# Mutating an antibody against a winged helix-turn-helix protein

Target, a winged helix-turn-helix domain-containing protein from Bacillota: MKYKDISLNPDTHEVLQREQVLDLTTKEYELLKYLLSNQKMILTREQILNHVWGKDYFGDVRTVDTHIRRLRKKLGESYIQTKIGTGYIMGDINE

Starting Fv, with each chain numbered sequentially: VH: DVQLQESGPGLVKPSQSLSLTCTVTGYSITSGYDWNWIRQFPGNELEWMGYISYFGRTFYNPSLKSRISITRDTSKNQFFLQLNPVTTEDTATYYCARYDGVDGYFDYWGQGTLVTVSA VL: DIKMTQSPSLMSASPGEKVTMTCSASSSVGDVYWYQQKPRSSPKPWIYLTSNLASGVPARFSGSGSGTSYSLTISSMEAEDAATYYCQQDLSSPVTFGAGTKLEIK

The predicted pose of the binder on its target:
Amino acid sequence: MKYKDISLNPDTHEVLQREQVLDLTTKEYELLKYLLSNQKMILTREQILNHVWGKDYFGDVRTVDTHIRRLRKKLGESYIQTKIGTGYIMGDINE
Amino acid sequence: DVQLQESGPGLVKPSQSLSLTCTVTGYSITSGYDWNWIRQFPGNELEWMGYISYFGRTFYNPSLKSRISITRDTSKNQFFLQLNPVTTEDTATYYCARYDGVDGYFDYWGQGTLVTVSA
Amino acid sequence: DIKMTQSPSLMSASPGEKVTMTCSASSSVGDVYWYQQKPRSSPKPWIYLTSNLASGVPARFSGSGSGTSYSLTISSMEAEDAATYYCQQDLSSPVTFGAGTKLEIK
């Protein structure tokens, strides 16, 4: 799975940026994988919560936002765009 | 312009229920953000109480879990706090506030309403 | 719960003095948020994500820190800066606030 200089191998769980290994927590990895699998689509906070944490998770929705912030700190700010109030997107909708 | 305004009774007896309304203008509570209740005690300590998200999911401070309920009426663009039962320790100024998940802070606050719990 | 400890609880400064107040977390929080509150008013967003000034906040304010230790600094005190300042974390649920630092003008 690839986007710009990021590659993710779902068989090995290895994530590379510019061919260097990124060290991600389990949730950060699953979040990145979900974004990479749904490029050019707005993923709502609810969709991300249900997919990454599971439909039986009834904890704080803010965990989505804090994990996005952690992932941006590791990747850089230009990879994940915010759709204010609703969710996040990876990739350009117009392509 | 986004505005939040608290309303409800200013005096409640112990063991009864506290009920407050937040009326939101300038933004639909179903369009985004989390819609929160925060209270400030007479000693100025702030306590986050809980929220209802734009898609209707609630989450509460564990310290209040058995006593708190947050609901909404989307047709009136309002959300509500119920705290039951109350004690004199629940005397506080109650604020409603909008949470901006992107930047991690409460960007709009109501002016607050004082609720006194007294026999 | 992550406890946020603000120090000092009360301080005074003369016009033009540099002011620094601190916010400590009981465990690492990543970022903190600051609010200014004046009497009879609701808290106002002041600093977010540790170091970013909210809209309308004068440039004499700055925020810094990491891990468990954070600070708010005023490079040159002005009379209008007299207020109570609260720090907040949102990394761990529940959201928690510090007890506040009351800043008075001399």
């Amino acid at each position: 799975m690839k986007y710009k200089d990021i590659s993710l191998n779902p068989d090995t769980h290895e994530v590379l940026q510019r061919e260097q290994v990124l060290d991600l927590t389990t949730k950060e990895y699953e979040l990145l994988k979900y974004l990479l699998s749904n490029q050019k689509m707005i993923l709502t906070r609810e969709q991300i919560l249900n997919h990454v944490w599971g439909k039986d998770y009834f904890g704080d929705v803010r965990t989505v936002d804090t994990h996005i912030r952690r992932l941006r700190k590791k990747l850089g700010e230009s990879y994940i765009q915010t759709k204010i109030g609703t969710g996040y997107i990876m990739g350009d909708i117009n392509e | 312009d986004v505005q939040l305004q608290e309303s409800g009774p200013g005096l409640v007896k112990p063991s009864q229920s506290l009920s407050l309304t937040c009326t939101v203008t300038g933004y639909s509570i179903t369009s985004g953000y989390d819609w929160n209740w925060i209270r400030q005690f007479p000693g100025n300590e702030l306590e986050w109480m809980g929220y209802i998200s734009y898609f209707g999911r609630t989450f509460y401070n564990p310290s209040l879990k058995s006593r708190i309920s947050i609901t909404r009426d989307t047709s009136k663009n309002q959300f509500f706090l119920q705290l039951n039962p109350v004690t004199t320790e629940d005397t506080a100024t109650y604020y409603c506030a909008r949470y901006d998940g992107v930047d991690g802070y409460f960007d709009y606050w109501g002016q607050g309403t004082l609720v006194t719990v007294s026999a | 719960d992550i406890k946020m400890t603000q120090s000092p609880s009360l301080m005074s400064a003369s016009p033009g003095e540099k002011v620094t107040m601190t916010c400590s977390a009981s465990s690492s929080v990543g970022d903190v948020y600051w609010y200014q509150q004046k009497p009879r008013s609701s808290p106002k967003p002041w600093i977010y994500l540790t170091s970013n000034l909210a809209s309308g906040v004068p440039a004499r304010f700055s925020g810094s820190g990491s891990g468990t230790s954070y600070s708010l600094t005023i490079s040159s005190m002005e009379a209008e800066d007299a207020a109570t300042y609260y720090c907040q974390q949102d990394l761990s649920s529940p959201v928690t606030f510090g007890a506040g630092t009351k800043l008075e003008i001399k």

All structures and outcomes here are computed predictions, with no laboratory measurement behind them.

## Step 1

With the starting design as the template, how does VH Arg57Ala/Phe59Arg plus VL Leu91Ile look for binding?

Result: Very poor; predicted binding deteriorates sharply, so the template stays. In CDR-H2, Arg57 originally hydrogen-bonds to the backbone of target Tyr57, Phe58 and Gly59, while Phe59 rests on target Gly59 and Asp60. Leu91 (CDR-L3) meets target Thr66. The variant has no reliable pose, and no single mutation can be blamed.

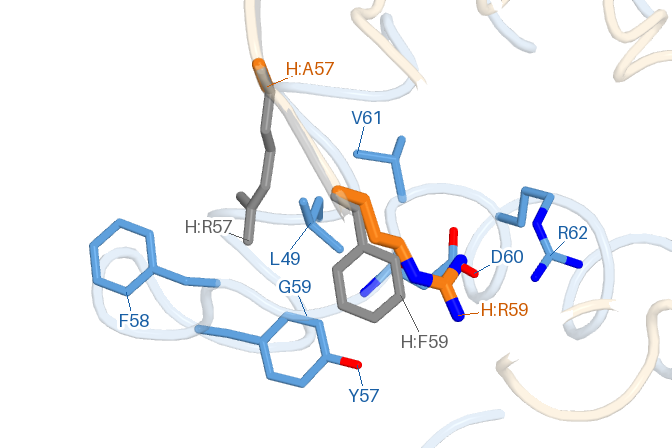
VH Arg57Ala/Phe59Arg overlaid on the template's pose near target Tyr57 to Arg62, with old side chains gray, new ones orange and target residues blue. In every panel, a dashed line is a polar contact in that particular model; the discussion ignores those that don't recur across predictions.

## Step 2

How would binding shift with VH Tyr54Glu/Arg57Ile?

Result: It would likely weaken. Glu54 (CDR-H2) turns a glancing contact into a salt bridge with target Arg45, but Ile57, now against target Glu46, cannot make arginine's hydrogen bonds. VH Tyr33 also loses target Gly85. These losses may outweigh the new bridge.

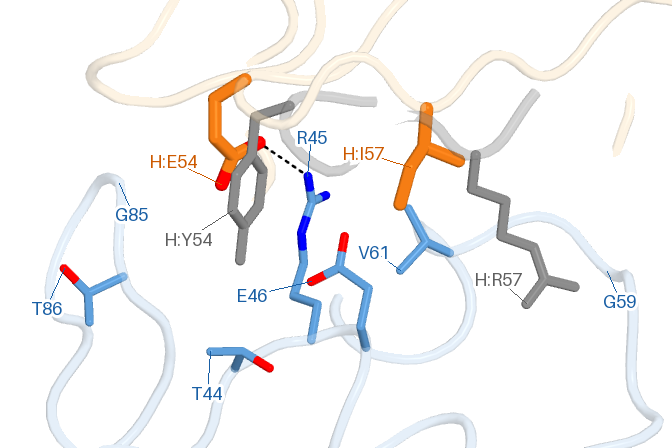
VH Tyr54Glu/Arg57Ile near target Arg45, Glu46 and Val61.

## Step 3

Does VH Asp34Gln/Phe59Lys/Val102Tyr gain or lose affinity?

Result: It loses much of its predicted affinity. The mutations remove the charge pairing Asp34 (CDR-H1) with target Arg45, the ring at 59, and the compact Val102 (CDR-H3) against target Thr82. With no dependable pose, the cause stays open.

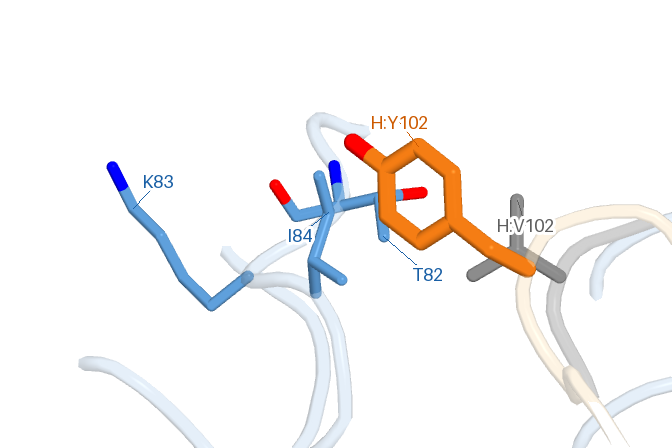
VH Val102Tyr overlaid on the template's pose beside target Thr82, Lys83 and Ile84.

## Step 4

Is VL Ser93Asp a stronger or weaker binder than the template?

Result: Weaker, in the model. Ser93 (CDR-L3) hydrogen-bonds to target Asp60. Aspartate loses that bond and brings two negative charges together, which probably repel.

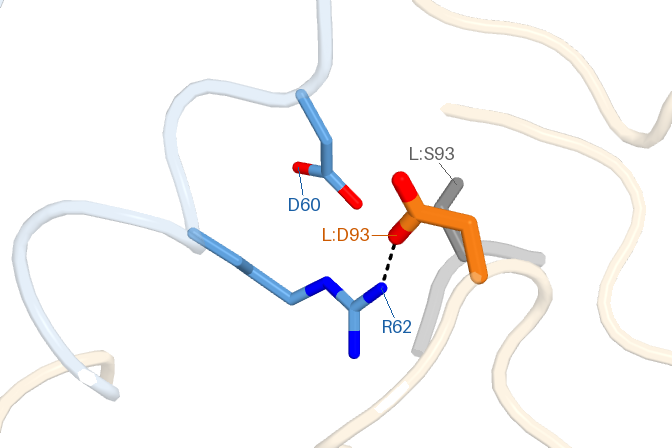
VL Ser93Asp beside target Asp60 and Arg62.

## Step 5

How does VH Arg57Leu look for binding?

Result: Very poor; predicted binding falls steeply, and no trustworthy pose emerges. This mutation isolates Arg57. Leucine could plausibly mimic its packing against target Leu49, Phe58 and Val61, but not its hydrogen bonds to the loop backbone, suggesting that the long, polar side chain matters.

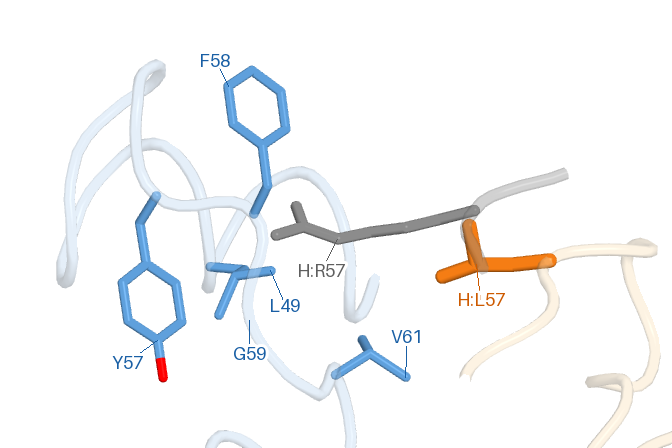
VH Arg57Leu near target Leu49, Tyr57, Phe58 and Val61.

## Step 6

How would binding shift with VH Asp34Ser/Arg57Leu/Phe59Tyr?

Result: It would likely weaken greatly, and the model cannot place the variant with confidence. Arg57Leu alone did as much, so this says little about losing the salt bridge at 34 or adding a hydroxyl near target Asp60.

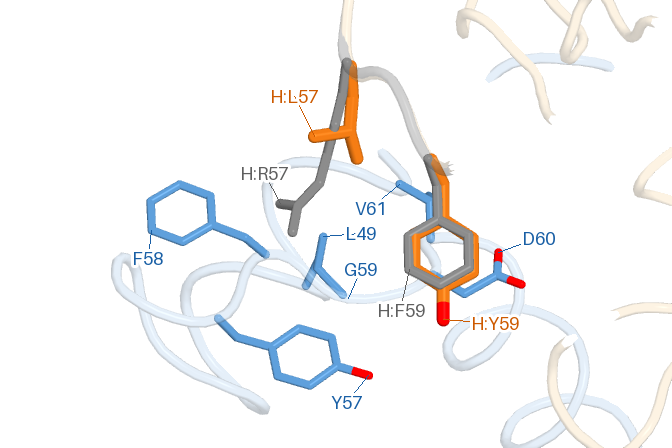
VH Arg57Leu/Phe59Tyr overlaid on the template's pose near target Tyr57 to Val61.

## Step 7

Does VL Pro94Tyr gain or lose affinity?

Result: It is predicted to lose affinity. Both residues only graze the target, but neighboring VL Asp90 and Ser93 lose their hydrogen bonds to target Arg62 and Asp60. Proline's rigidity may hold CDR-L3 in shape for them.

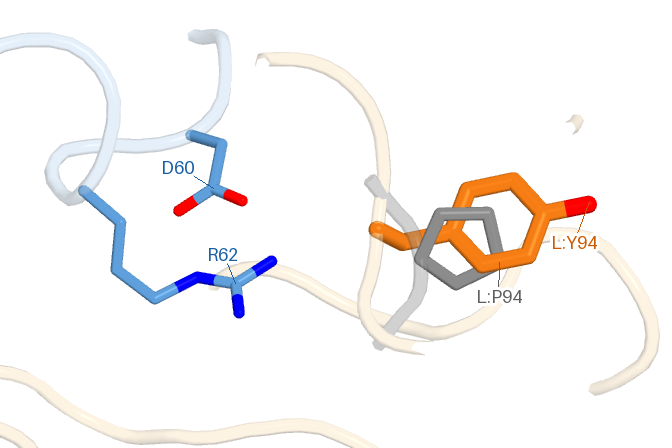
VL Pro94Tyr near target Asp60 and Arg62.

## Step 8

Is VH Gly32Glu plus VL Pro94Trp stronger or weaker than the template?

Result: Much weaker, by prediction. Gly32 (CDR-H1) and Pro94 only brush target Gly85 and Arg62, respectively. Larger residues might crowd or reshape these loops, but there is no reliable pose to check.

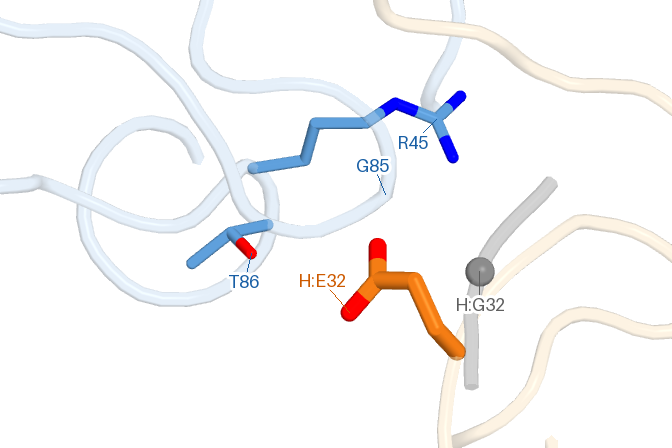
VH Gly32Glu near target Arg45, Gly85 and Thr86.

## Step 9

How does VH Tyr51Ser/Phe55Tyr look for binding?

Result: Very poor; predicted binding drops heavily, leaving the pose uncertain. In CDR-H2, Tyr51 hydrogen-bonds to target Asp60 and the Val61 backbone, while Phe55 lies against target Glu46 and Val61. Serine is probably too short to replace tyrosine, though the added hydroxyl at 55 may also hurt.

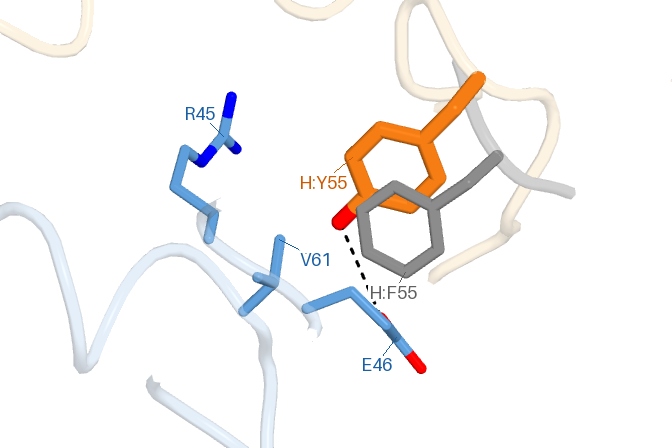
VH Phe55Tyr near target Arg45, Glu46 and Val61.

## Step 10

How would binding shift with VH Asp34Leu/Phe55Trp plus VL Asp31Thr?

Result: It would likely weaken severely. Two salt bridges become impossible, VH Asp34 to target Arg45 and VL Asp31 (CDR-L1) to target Lys73, while the ring at 55 grows. No credible pose remains to separate these effects.

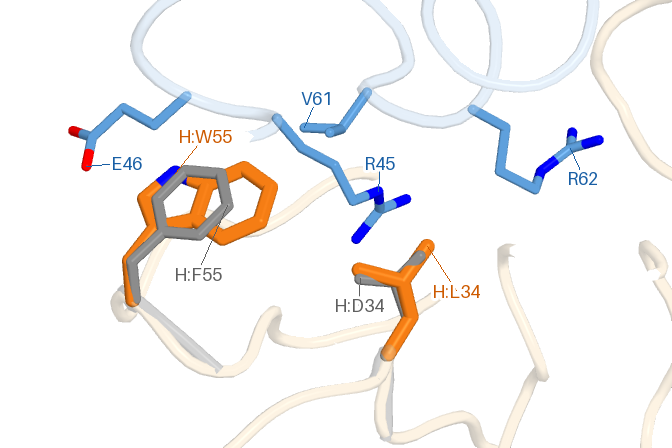
VH Asp34Leu/Phe55Trp overlaid on the template's pose near target Arg45, Glu46 and Val61.

## Step 11

Does VH Asp34Ser/Phe55Tyr gain or lose affinity?

Result: Predicted affinity falls a long way, again without a dependable pose. Serine cannot form the salt bridge to target Arg45, and tyrosine adds polarity near target Val61. Neither mutation is tested alone.

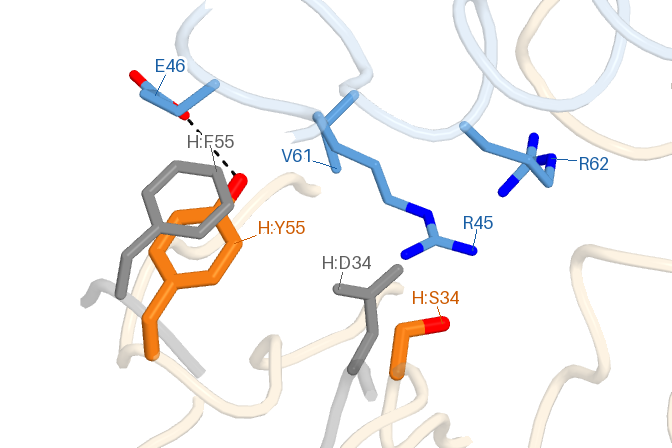
VH Asp34Ser/Phe55Tyr near target Arg45, Glu46 and Val61.

## Step 12

Is VH Asp34Glu plus VL Leu91Gln stronger or weaker than the template?

Result: Stronger, in the model, and it becomes the template. Glu34 keeps the salt bridge to target Arg45 and also reaches Val61, although it sits near the target's negative Asp65. Gln91 only skims target Thr66, where leucine packed. Extra reach at 34 may help, but the credit cannot be divided.

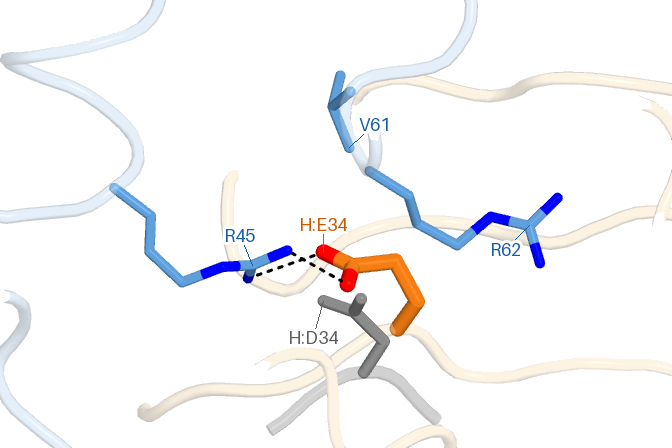
VH Asp34Glu near target Arg45, Val61 and Arg62.

## Step 13

How does VH Glu34Tyr/Ser53Thr plus VL Tyr33Asn look for binding?

Result: Promising; predicted binding improves, and all three carry forward. Tyr34 gives up the salt bridge but lies against target Arg45, Val61 and Arg62, hydrogen-bonding to Asp65 and the Val61 backbone. A likely repulsion thus becomes a bond. Thr53 (CDR-H2) sits more firmly on target Val61, while VL Asn33 (CDR-L1) drops what had become a faint contact with target Arg69. Any of the three may contribute.

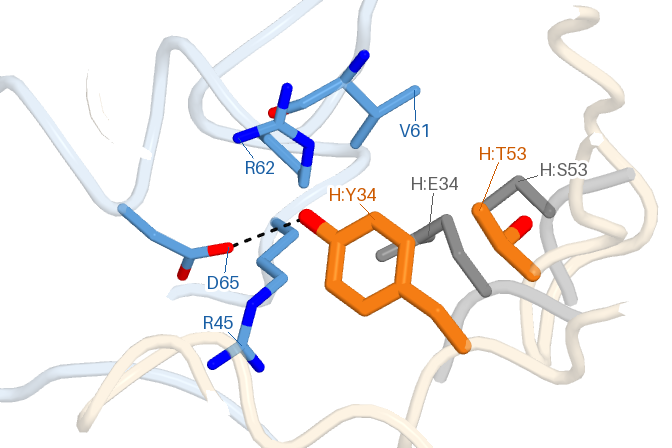
VH Glu34Tyr/Ser53Thr among target Arg45, Val61, Arg62 and Asp65.

## Step 14

How would binding shift with VL Gly30Tyr?

Result: It would probably strengthen, making this the new template. Gly30 (CDR-L1) hardly reaches target Lys73, whereas tyrosine lies against target Arg70. Aromatic rings pair well with arginine, which may explain the gain despite VH Tyr34 and VL Ser92 losing hydrogen bonds to target Val61 and Arg62.

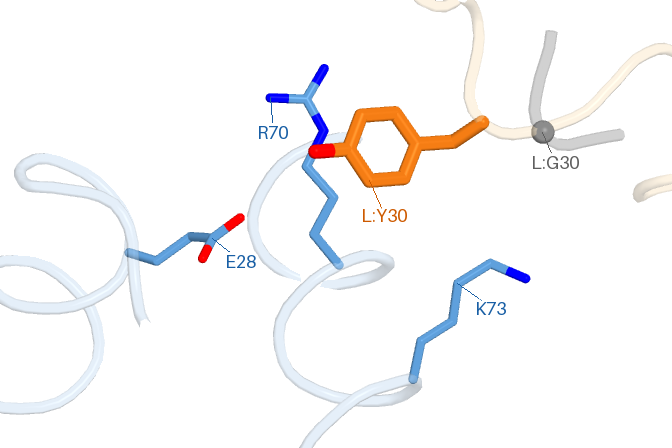
VL Gly30Tyr near target Glu28, Arg70 and Lys73.

## Step 15

Does VH Tyr34Arg/Tyr99Phe/Gly101Pro gain or lose affinity?

Result: It is expected to lose heavily, and its pose is unreliable. In CDR-H3, the template's Tyr99 and the Gly101 backbone hydrogen-bond to target Arg69. Phenylalanine lacks the hydroxyl, proline constrains the backbone, and Arg34 brings positive charge toward target Arg45 and Arg62. Each could be costly.

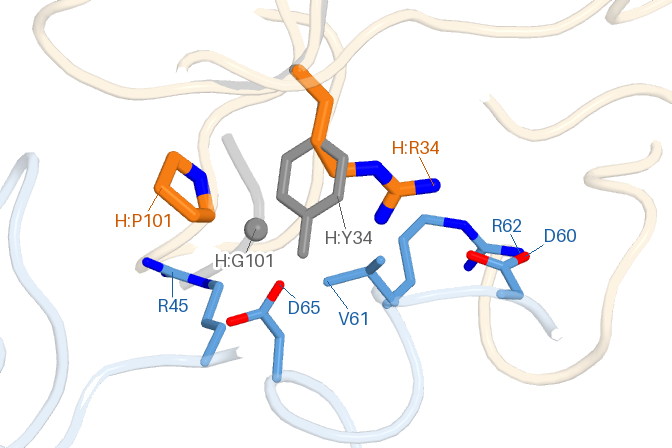
VH Tyr34Arg/Gly101Pro overlaid on the template's pose near target Arg45, Arg62 and Asp65.

## Step 16

Is VH Tyr34Glu stronger or weaker than the template?

Result: Far weaker, by prediction. Glutamate restores the salt bridge to target Arg45 but loses the Arg62 packing and Asp65 hydrogen bond, facing Asp65 with a like charge instead. Although part of the gain in step 12, it is clearly inferior to tyrosine in this template.

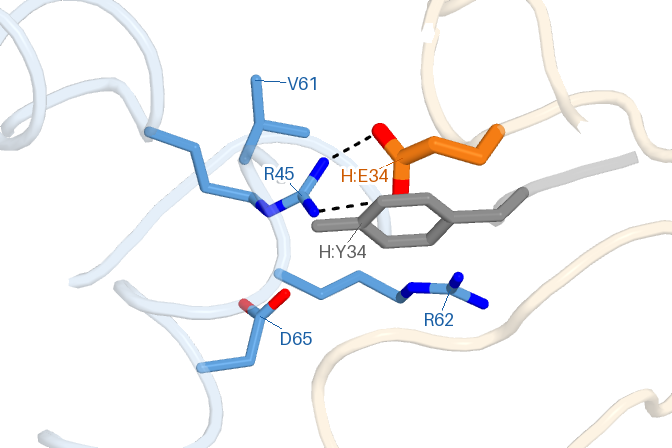
VH Tyr34Glu among target Arg45, Val61, Arg62 and Asp65.

## Step 17

How does VH Tyr34Phe/Gly104Ala look for binding?

Result: Very poor; predicted binding declines sharply. Phe34 keeps the ring contacts but cannot hydrogen-bond to target Asp65. Ala104 (CDR-H3) presses on target Arg69, which glycine only grazed, and the VH Val102 backbone loses its bond to that arginine. The missing hydroxyl, the added methyl or both could be responsible.

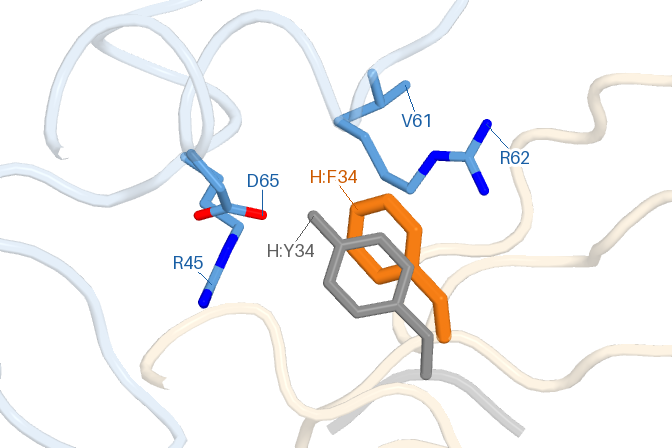
VH Tyr34Phe among target Arg45, Val61, Arg62 and Asp65.

## Step 18

How would binding shift with VH Tyr34Asp/Arg57Leu?

Result: It would likely weaken drastically, with no convincing pose. Position 34 loses its ring and hydroxyl, and position 57 can no longer bond to the backbone of target Tyr57. Steps 5 and 16 suggest that both losses matter.

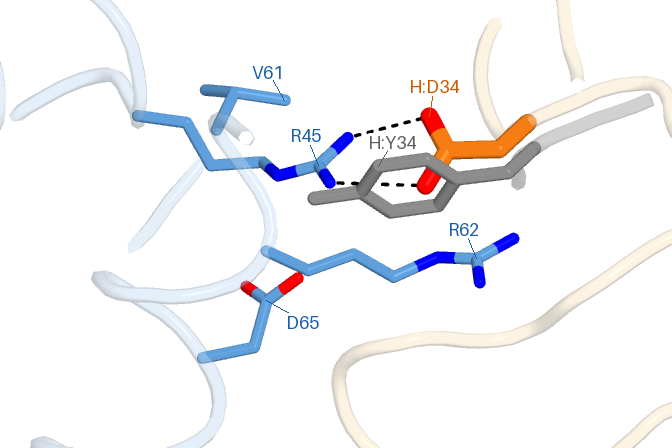
VH Tyr34Asp near target Arg45, Val61, Arg62 and Asp65.

## The final design

The best design comes from step 14 and carries VH Asp34Tyr/Ser53Thr and VL Gly30Tyr/Tyr33Asn/Leu91Gln. It is predicted to bind far better than the start, with a confidently modelled interface.

Final sequence: VH: DVQLQESGPGLVKPSQSLSLTCTVTGYSITSGYYWNWIRQFPGNELEWMGYITYFGRTFYNPSLKSRISITRDTSKNQFFLQLNPVTTEDTATYYCARYDGVDGYFDYWGQGTLVTVSA VL: DIKMTQSPSLMSASPGEKVTMTCSASSSVYDVNWYQQKPRSSPKPWIYLTSNLASGVPARFSGSGSGTSYSLTISSMEAEDAATYYCQQDQSSPVTFGAGTKLEIK

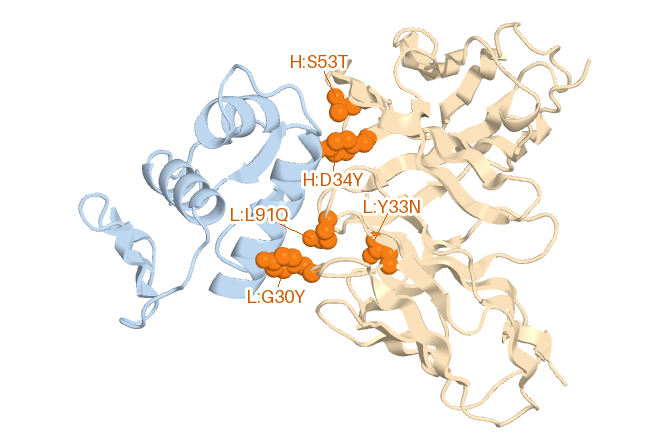
The final complex, with the target pale blue, the binder pale orange and side chains that differ from the start as orange spheres.

## What the target wants

Along the target loop from Tyr57 to Asp60, the predictions favor hydrogen-bond donors: arginine at VH 57 for the backbone, and VH Tyr51 and VL Ser93 for Asp60. VH Phe55 and Phe59 supply packing around this region, though neither is tested alone.

On the helix from Val61 to Lys73, they favor tyrosine at VH 34, whose ring covers Val61 and Arg62 while its hydroxyl meets Asp65, and tyrosine at VL 30 against Arg70. VL Asp90 and Asp31 pair with target Arg69 and Lys73, and the CDR-H3 backbone and VH Tyr99 also hydrogen-bond to Arg69.

The predictions argue against acids facing target Asp60 or Asp65, aliphatic replacements for VH Arg57, and bulky aromatics in place of VL Pro94. More tentatively, they favor keeping the glycines at VH 101 and 104.